# Nanobody substitutions against a GIY-YIG nuclease family protein

A histidine, the only one in the site, sat on a β-strand of this target, a GIY-YIG nuclease family protein from Gammaproteobacteria. The site also took in a neighboring strand, loops and parts of helices. Every structure and binding outcome here was predicted by computation, not measured.

Target sequence: MWSLYLVRTACDRLYTGITTDVERRFRQHSKGRGAKALRGKGPLTLEFHTPIGDRAQASRVEYRVKQLTRAQKEAVLIRQALPEHCLEPL

Starting nanobody: QVQLQESGGGLVQPGGSLRLSCAASGTDLDGYRTGWYRQAPGKERELVASIASIRRAYYAESVEGRFTISRDNVKNTLYLQMNSLKPEDTAMYYCRDYLHYSWGQGTQVTVSS

Predicted complex (target, then binder):
């Protein structure tokens, strides 16, 4: 089971990722052992996550979420739900 | 195992104040967004406020300016200060952590003259 997640940096940027273990991956990022883009950007906040499915499905969802505007990502955080078009099958 | 315990609800007159508490065990709230939700009879649970740090709080429009969310990381406790309460604020209030998506049992807030 792959999940999509959103992490906020200290500089107020939103990072999109996928993982099979959200807690473990977030701890890796927080310790500077995760994505290069997040190193030195702490303190980090886990803002949102949701299960998606297999890796192929999660990768497609990740790509679509990365295309969202900042306002659309903030709406995800308020609603705690992805827009439906991000979840549509190919 | 994550456990969340809400307290501080009660009956209050319009214009009054209440402070809700949510004590957490089995997880450290620091580093994760946590929030208060409420559910009025016949309605879905709705987000009231959430917080990641003192500078990163969100409030529903209906409560902005009246409610203040805060967190004490030493006590591992989430708070909601509710001022200028209105009958529309009557609901069961729940806290939630955003890592495990755990819910507490809820605490009832009733605003009535």
């Amino acid at each position: 089971m792959w999940s999509l997640y959103l992490v906020r940096t200290a500089c107020d940027r939103l990072y999109t990722g996928i993982t099979t273990d959200v807690e473990r991956r977030f701890r890796q990022h927080s310790k500077g052992r995760g994505a290069k883009a997040l190193r030195g950007k702490g303190p980090l906040t886990l803002e949102f996550h949701t299960p998606i499915g297999d890796r192929a499905q999660a990768s497609r969802v990740e790509y679509r979420v990365k295309q969202l505007t900042r306002a659309q990502k903030e709406a995800v955080l308020i609603r705690q739900a992805l827009p439906e078009h991000c979840l549509e099958p190919l | 195992q994550v456990q969340l315990q809400e307290s501080g609800g009660g009956l209050v007159q319009p214009g009054g104040s209440l402070r809700l508490s949510c004590a957490a065990s089995g997880t450290d709230l620091d580093g994760y967004r946590t929030g208060w939700y409420r559910q009025a009879p016949g309605k879905e649970r709705e987000l009231v406020a959430s917080i990641a740090s003192i500078r990163r709080a969100y409030y529903a429009e209906s409560v902005e300016g009246r409610f203040t969310i805060s967190r004490d990381n030493v006590k591992n406790t989430l708070y909601l200060q509710m001022n200028s309460l209105k009958p529309e604020d009557t609901a069961m209030y729940y806290c939630r952590d955003y890592l495990h998506y755990s819910w507490g049992q809820g605490t009832q807030v009733t605003v009535s003259s």

Numbering runs sequentially along each chain, without an antibody scheme. All substitutions were in the nanobody, and each mutant was built on and compared with the working design, meaning the best so far.

## 1. L99F

L99 in CDR3 packed against target E23 and L46, and its backbone hydrogen-bonded to target H49. Phenylalanine here was expected to hurt binding. It kept those contacts and added packing on target V22 and H49, while nanobody Y32 gained a hydrogen bond to target R27. The contacts did not explain the loss.

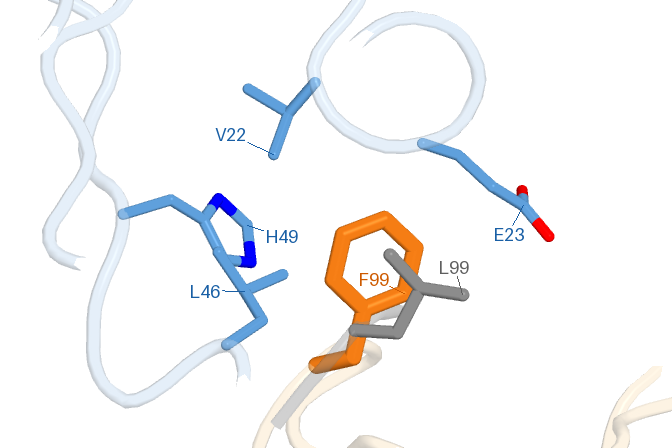
L99F beside target V22, E23, L46 and H49, with the old side chain gray, the new one orange and target residues blue. Only one of the repeated predictions is pictured each time, with dashes for its possible hydrogen bonds; the text follows the consensus of the predictions, so the two can differ.

## 2. G31L and R56K

G31 in CDR1 made a backbone-to-backbone hydrogen bond with target L46. R56 in CDR2 lay against target R8, despite their like charges, and formed a salt bridge with target D12.

The pair was expected to make no real difference, so the working design stayed. L31 kept the backbone bond. K56 lost the salt bridge and Y32 left target F26, but new contacts from nanobody S53 and I54 may have compensated.

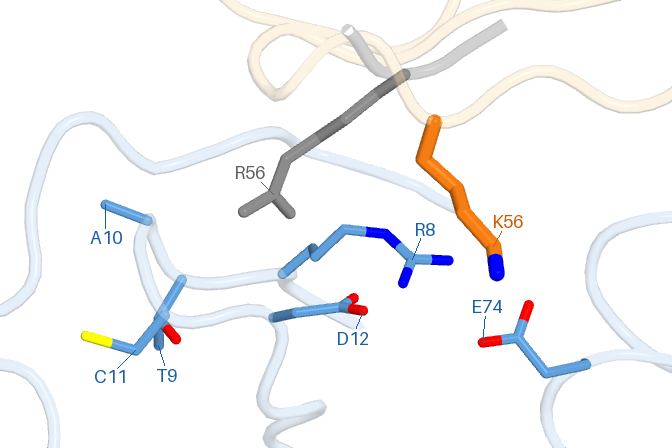
R56K near target R8, D12 and E74.

## 3. R33K and R56G

R33 in CDR1 hydrogen-bonded through its backbone to target L46 and formed a salt bridge with target E47, while R56 paired with target D12. This mutant was expected to hurt badly, and no reliable binding pose emerged. Lysine's shorter reach and glycine's missing side chain could have disrupted both ion pairs.

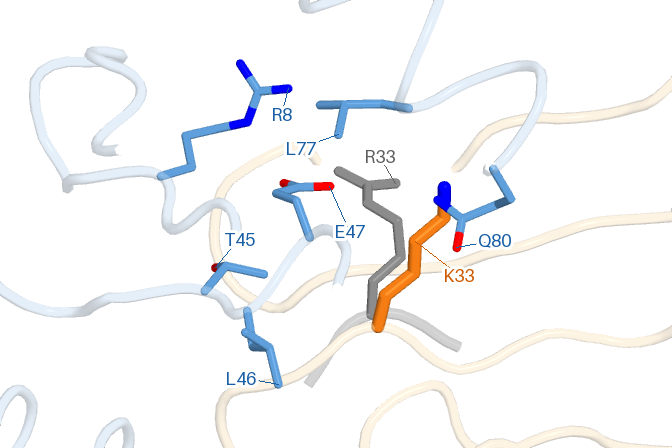
R33K near target R8, L46 and E47.

## 4. Y58T and Y101W

Y58 in CDR2 hydrogen-bonded to target R8 and E74. Y101 in CDR3 packed on target H49 and hydrogen-bonded to its backbone and to target Q80.

Together the substitutions were expected to hurt. T58 made no lasting contact, probably being too short, and W101 held H49 but lost Q80. Either loss could have been responsible.

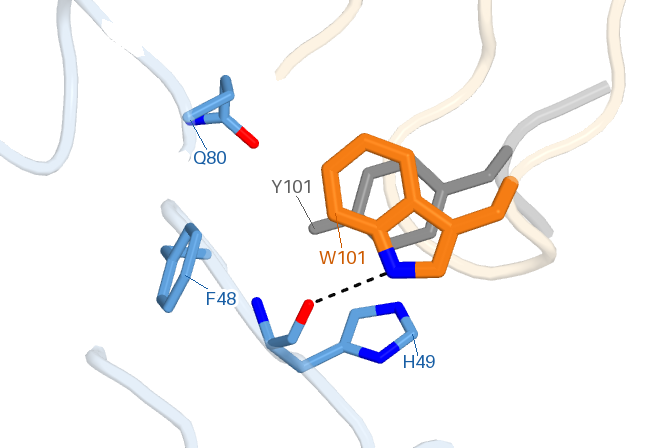
Y101W beside target F48, H49 and Q80.

## 5. G31L and Y98H

G31 supplied its backbone bond to target L46, while Y98 in CDR3 packed on target Q80 and made a backbone hydrogen bond to target H49. Binding was expected to suffer. The mutant could not be placed with confidence, leaving no contacts to show which substitution mattered.

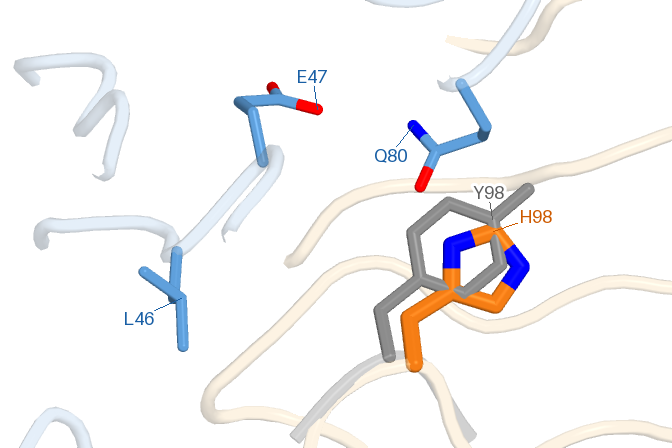
Y98H near target L46, E47 and Q80.

## 6. A52G and A57T

In CDR2, A52 only grazed target T45 and E47, and A57 had no regular partner. These substitutions were expected to help, and both entered the working design.

Neither made a new contact itself. However, nanobody S53 gained hydrogen bonds to target L44 and T45, and Y32 gained one to target R27. The loop may have settled closer without alanine's methyl group, though T57 could also have contributed.

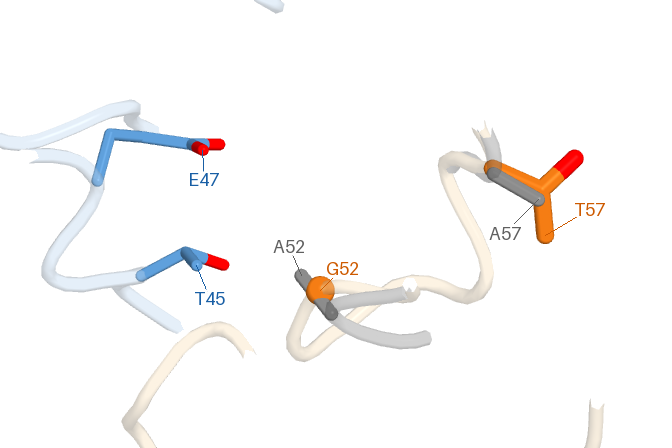
A52G and A57T, with target T45 and E47.

## 7. G31T and Y101I

G31 bonded to the backbone of target L46, and Y101 engaged target H49 and Q80. The pair was expected to hurt severely and gave no dependable pose. Isoleucine lacks tyrosine's ring and hydroxyl, and branched threonine restricts the backbone more than glycine, so both were plausible causes.

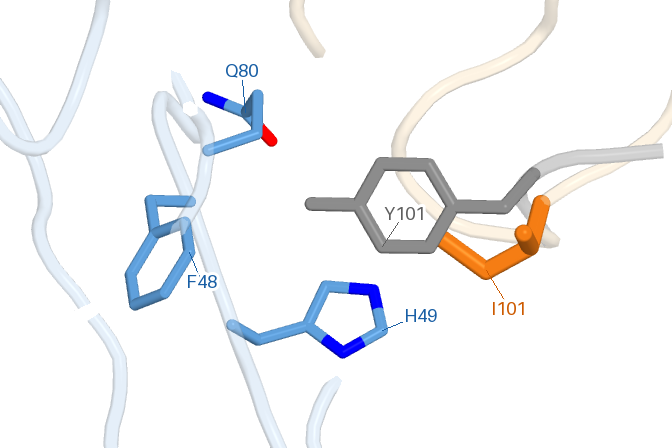
Y101I laid onto the earlier design's pose, beside target F48, H49 and Q80.

## 8. G31L

Here G31, the backbone partner of target L46, was changed alone. Leucine was expected to hurt. The backbone bond disappeared, L31 merely brushed the surface, and Y32 lost target F26 and R27. Leucine had kept that bond in mutant 2, so its fit apparently depended on the surrounding sequence.

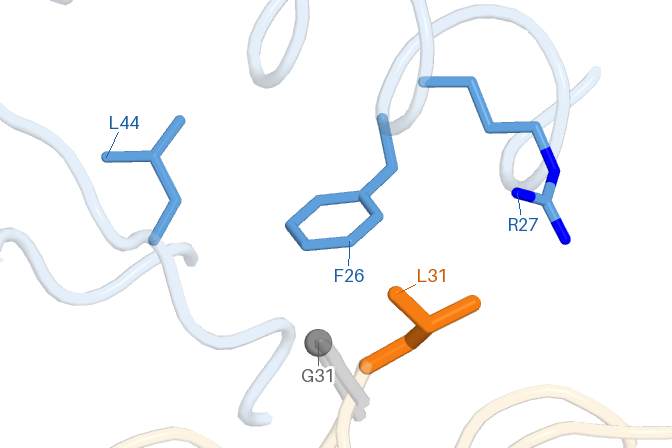
G31L near target F26, R27 and L44.

## 9. G52Q

G52 made only glancing contact with target T45. Glutamine was expected to hurt greatly, with no convincing pose found. Since alanine and glycine had both been accommodated, the position probably lacked room for a long side chain.

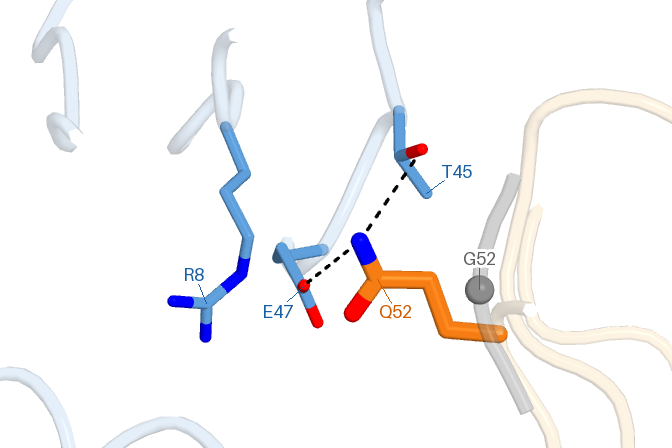
G52Q near target R8, T45 and E47.

## 10. R56K and Y101G

R56 rested on target R8 and paired with target D12, while Y101 held target H49 and Q80. The combination was expected to hurt. K56 kept its packing and salt bridge, though it also neared positively charged target R70. G101 lost all steady contact, making the missing tyrosine the likelier cause.

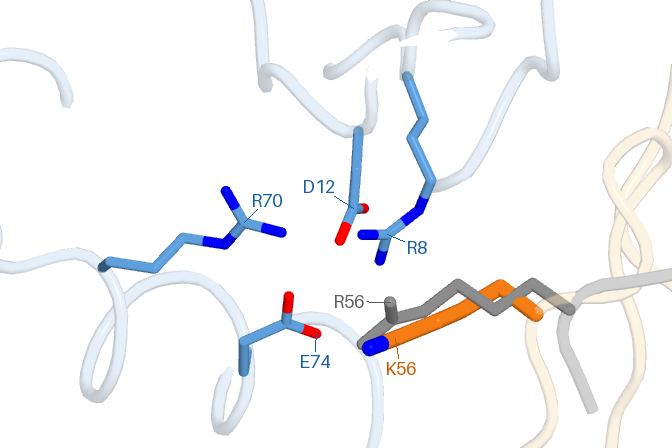
R56K among target R8, D12, R70 and E74.

## 11. R33H

R33 bonded to the backbone of target L46 and lay along target E47 in a salt bridge. Histidine was expected to do serious harm, and no trustworthy pose remained. Being shorter and mostly neutral, it probably could not replace that ion pair. Together with mutant 3, this suggested that arginine's reach mattered as well as its charge.

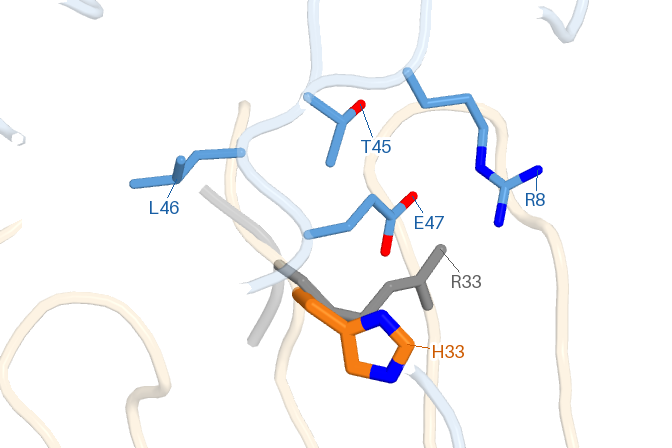
R33H near target R8, T45, L46 and E47.

## 12. Y98F

Y98 packed on target Q80, with its backbone bonded to target H49. Removing just the hydroxyl was expected to hurt. F98 retained both interactions, so the contacts offered no explanation.

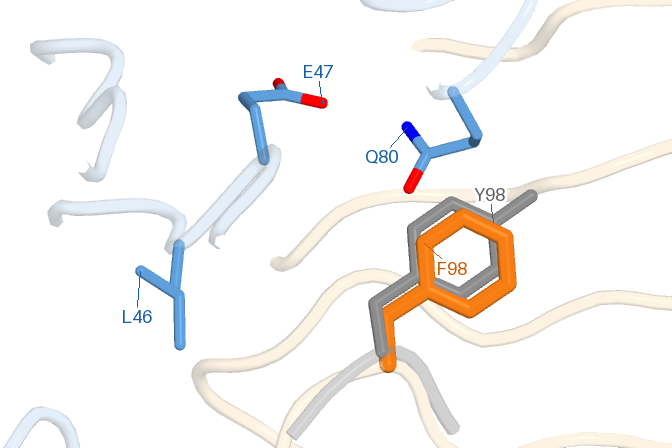
Y98F near target L46, E47 and Q80.

## 13. S53G

S53 in CDR2 packed on target T45 and hydrogen-bonded to it and to the backbone of target L44. Glycine was expected to help substantially and joined the working design.

G53 traded those contacts for a backbone hydrogen bond to target E47. Nanobody I54 shifted from target P43 toward D12, and Y32 lost target F26 and R27. Consecutive glycines probably let the loop adopt a better-fitting shape, worth more than the contacts surrendered.

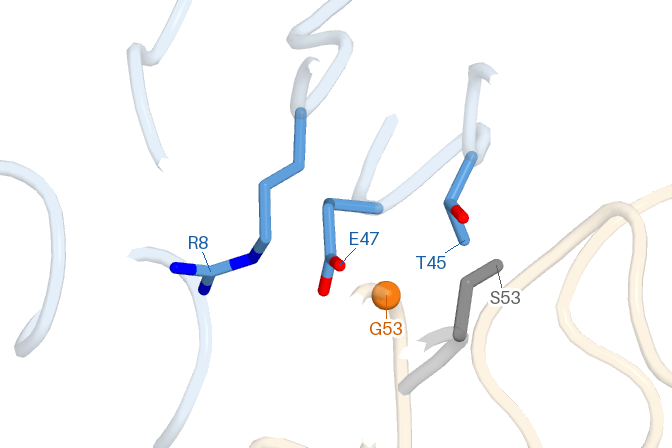
S53G near target R8, T45 and E47, with the old binder laid onto the new pose.

## 14. I54Y and L99R

I54 in CDR2 packed on target A10 and D12. L99 packed on target E23 and made a backbone bond to target H49.

This mutant was expected to hurt considerably. Y54 left D12, packed on target T9, A10 and P43, and hydrogen-bonded to the P43 backbone. R99 formed a salt bridge with E23 but approached target R27. Charge repulsion or the bulkier tyrosine may have outweighed the new bonds.

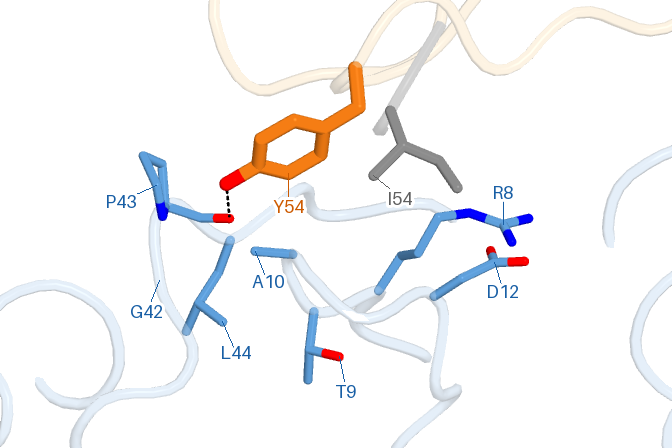
I54Y among target T9, A10, D12 and P43.

## 15. D30S and R56K

D30 in CDR1 just brushed target T45. R56 now formed salt bridges with target D12 and E74, close to target R8 and R70.

The pair was expected to help, and both were carried forward. S30 still only grazed T45, while K56 kept R8 and E74, lost D12 and cleared R70. Less repulsion or the removal of aspartate's charge might have helped. R56K had brought no gain with other partners, so it could not be credited alone.

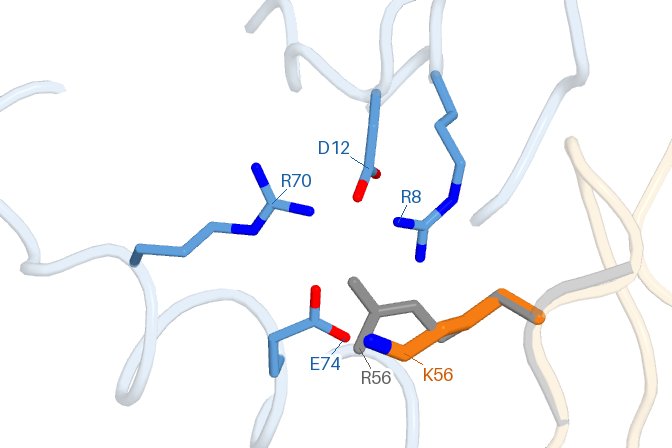
R56K with target R8, D12, R70 and E74.

## 16. Y32S and T34M

In CDR1, Y32 packed on target L46, and T34 had no consistent target contact. The substitutions were expected to hurt markedly.

S32 made only faint contact and M34 still had no steady partner. Nanobody G53 and I54 switched to backbone bonds with target T45, giving up target E47, A10 and D12. Losing the ring over L46 was a likely cause, though methionine may have disturbed the nanobody itself.

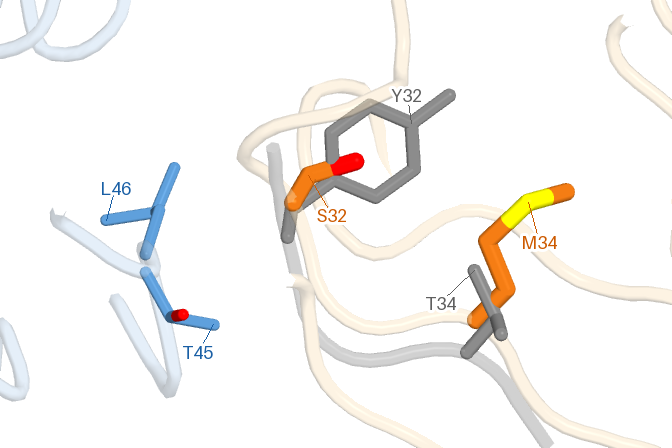
Y32S and T34M, with target T45 and L46.

## What the predictions favored

The best design was mutant 15, carrying D30S, A52G, S53G, R56K and A57T. It had a confidently modelled interface and was predicted to bind far better than the start.

Final nanobody: QVQLQESGGGLVQPGGSLRLSCAASGTDLSGYRTGWYRQAPGKERELVASIGGIRKTYYAESVEGRFTISRDNVKNTLYLQMNSLKPEDTAMYYCRDYLHYSWGQGTQVTVSS

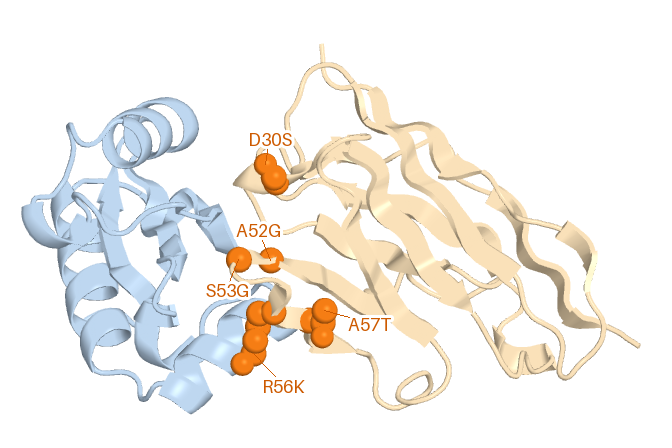
The whole final complex, with the target pale blue, the binder pale orange and side chains that differ from the start as orange spheres.

The predictions favored backbone hydrogen bonds along the target's L46–H49 strand, from nanobody positions 31, 33, 53, 98 and 99. Around these, they favored R33 against target E47, Y32 over target L46, and tyrosines at 98 and 101 by target H49 and Q80. Leucine suited position 99, beside target E23.

In CDR2, they favored glycines at 52 and 53, isoleucine at 54 against target R8, A10 and D12, and a positive residue at 56 reaching target E74. Y58 hydrogen-bonded to target R8 and E74 and packed on target L77 and I78.

Single substitutions argued against bulk at 31 and 52, histidine at 33, and phenylalanine at 98 or 99. Paired ones cautioned, less directly, against replacing Y32, I54, Y58 or Y101. Extra contacts alone did not signal stronger predicted binding, and the one large gain came from removing a side chain.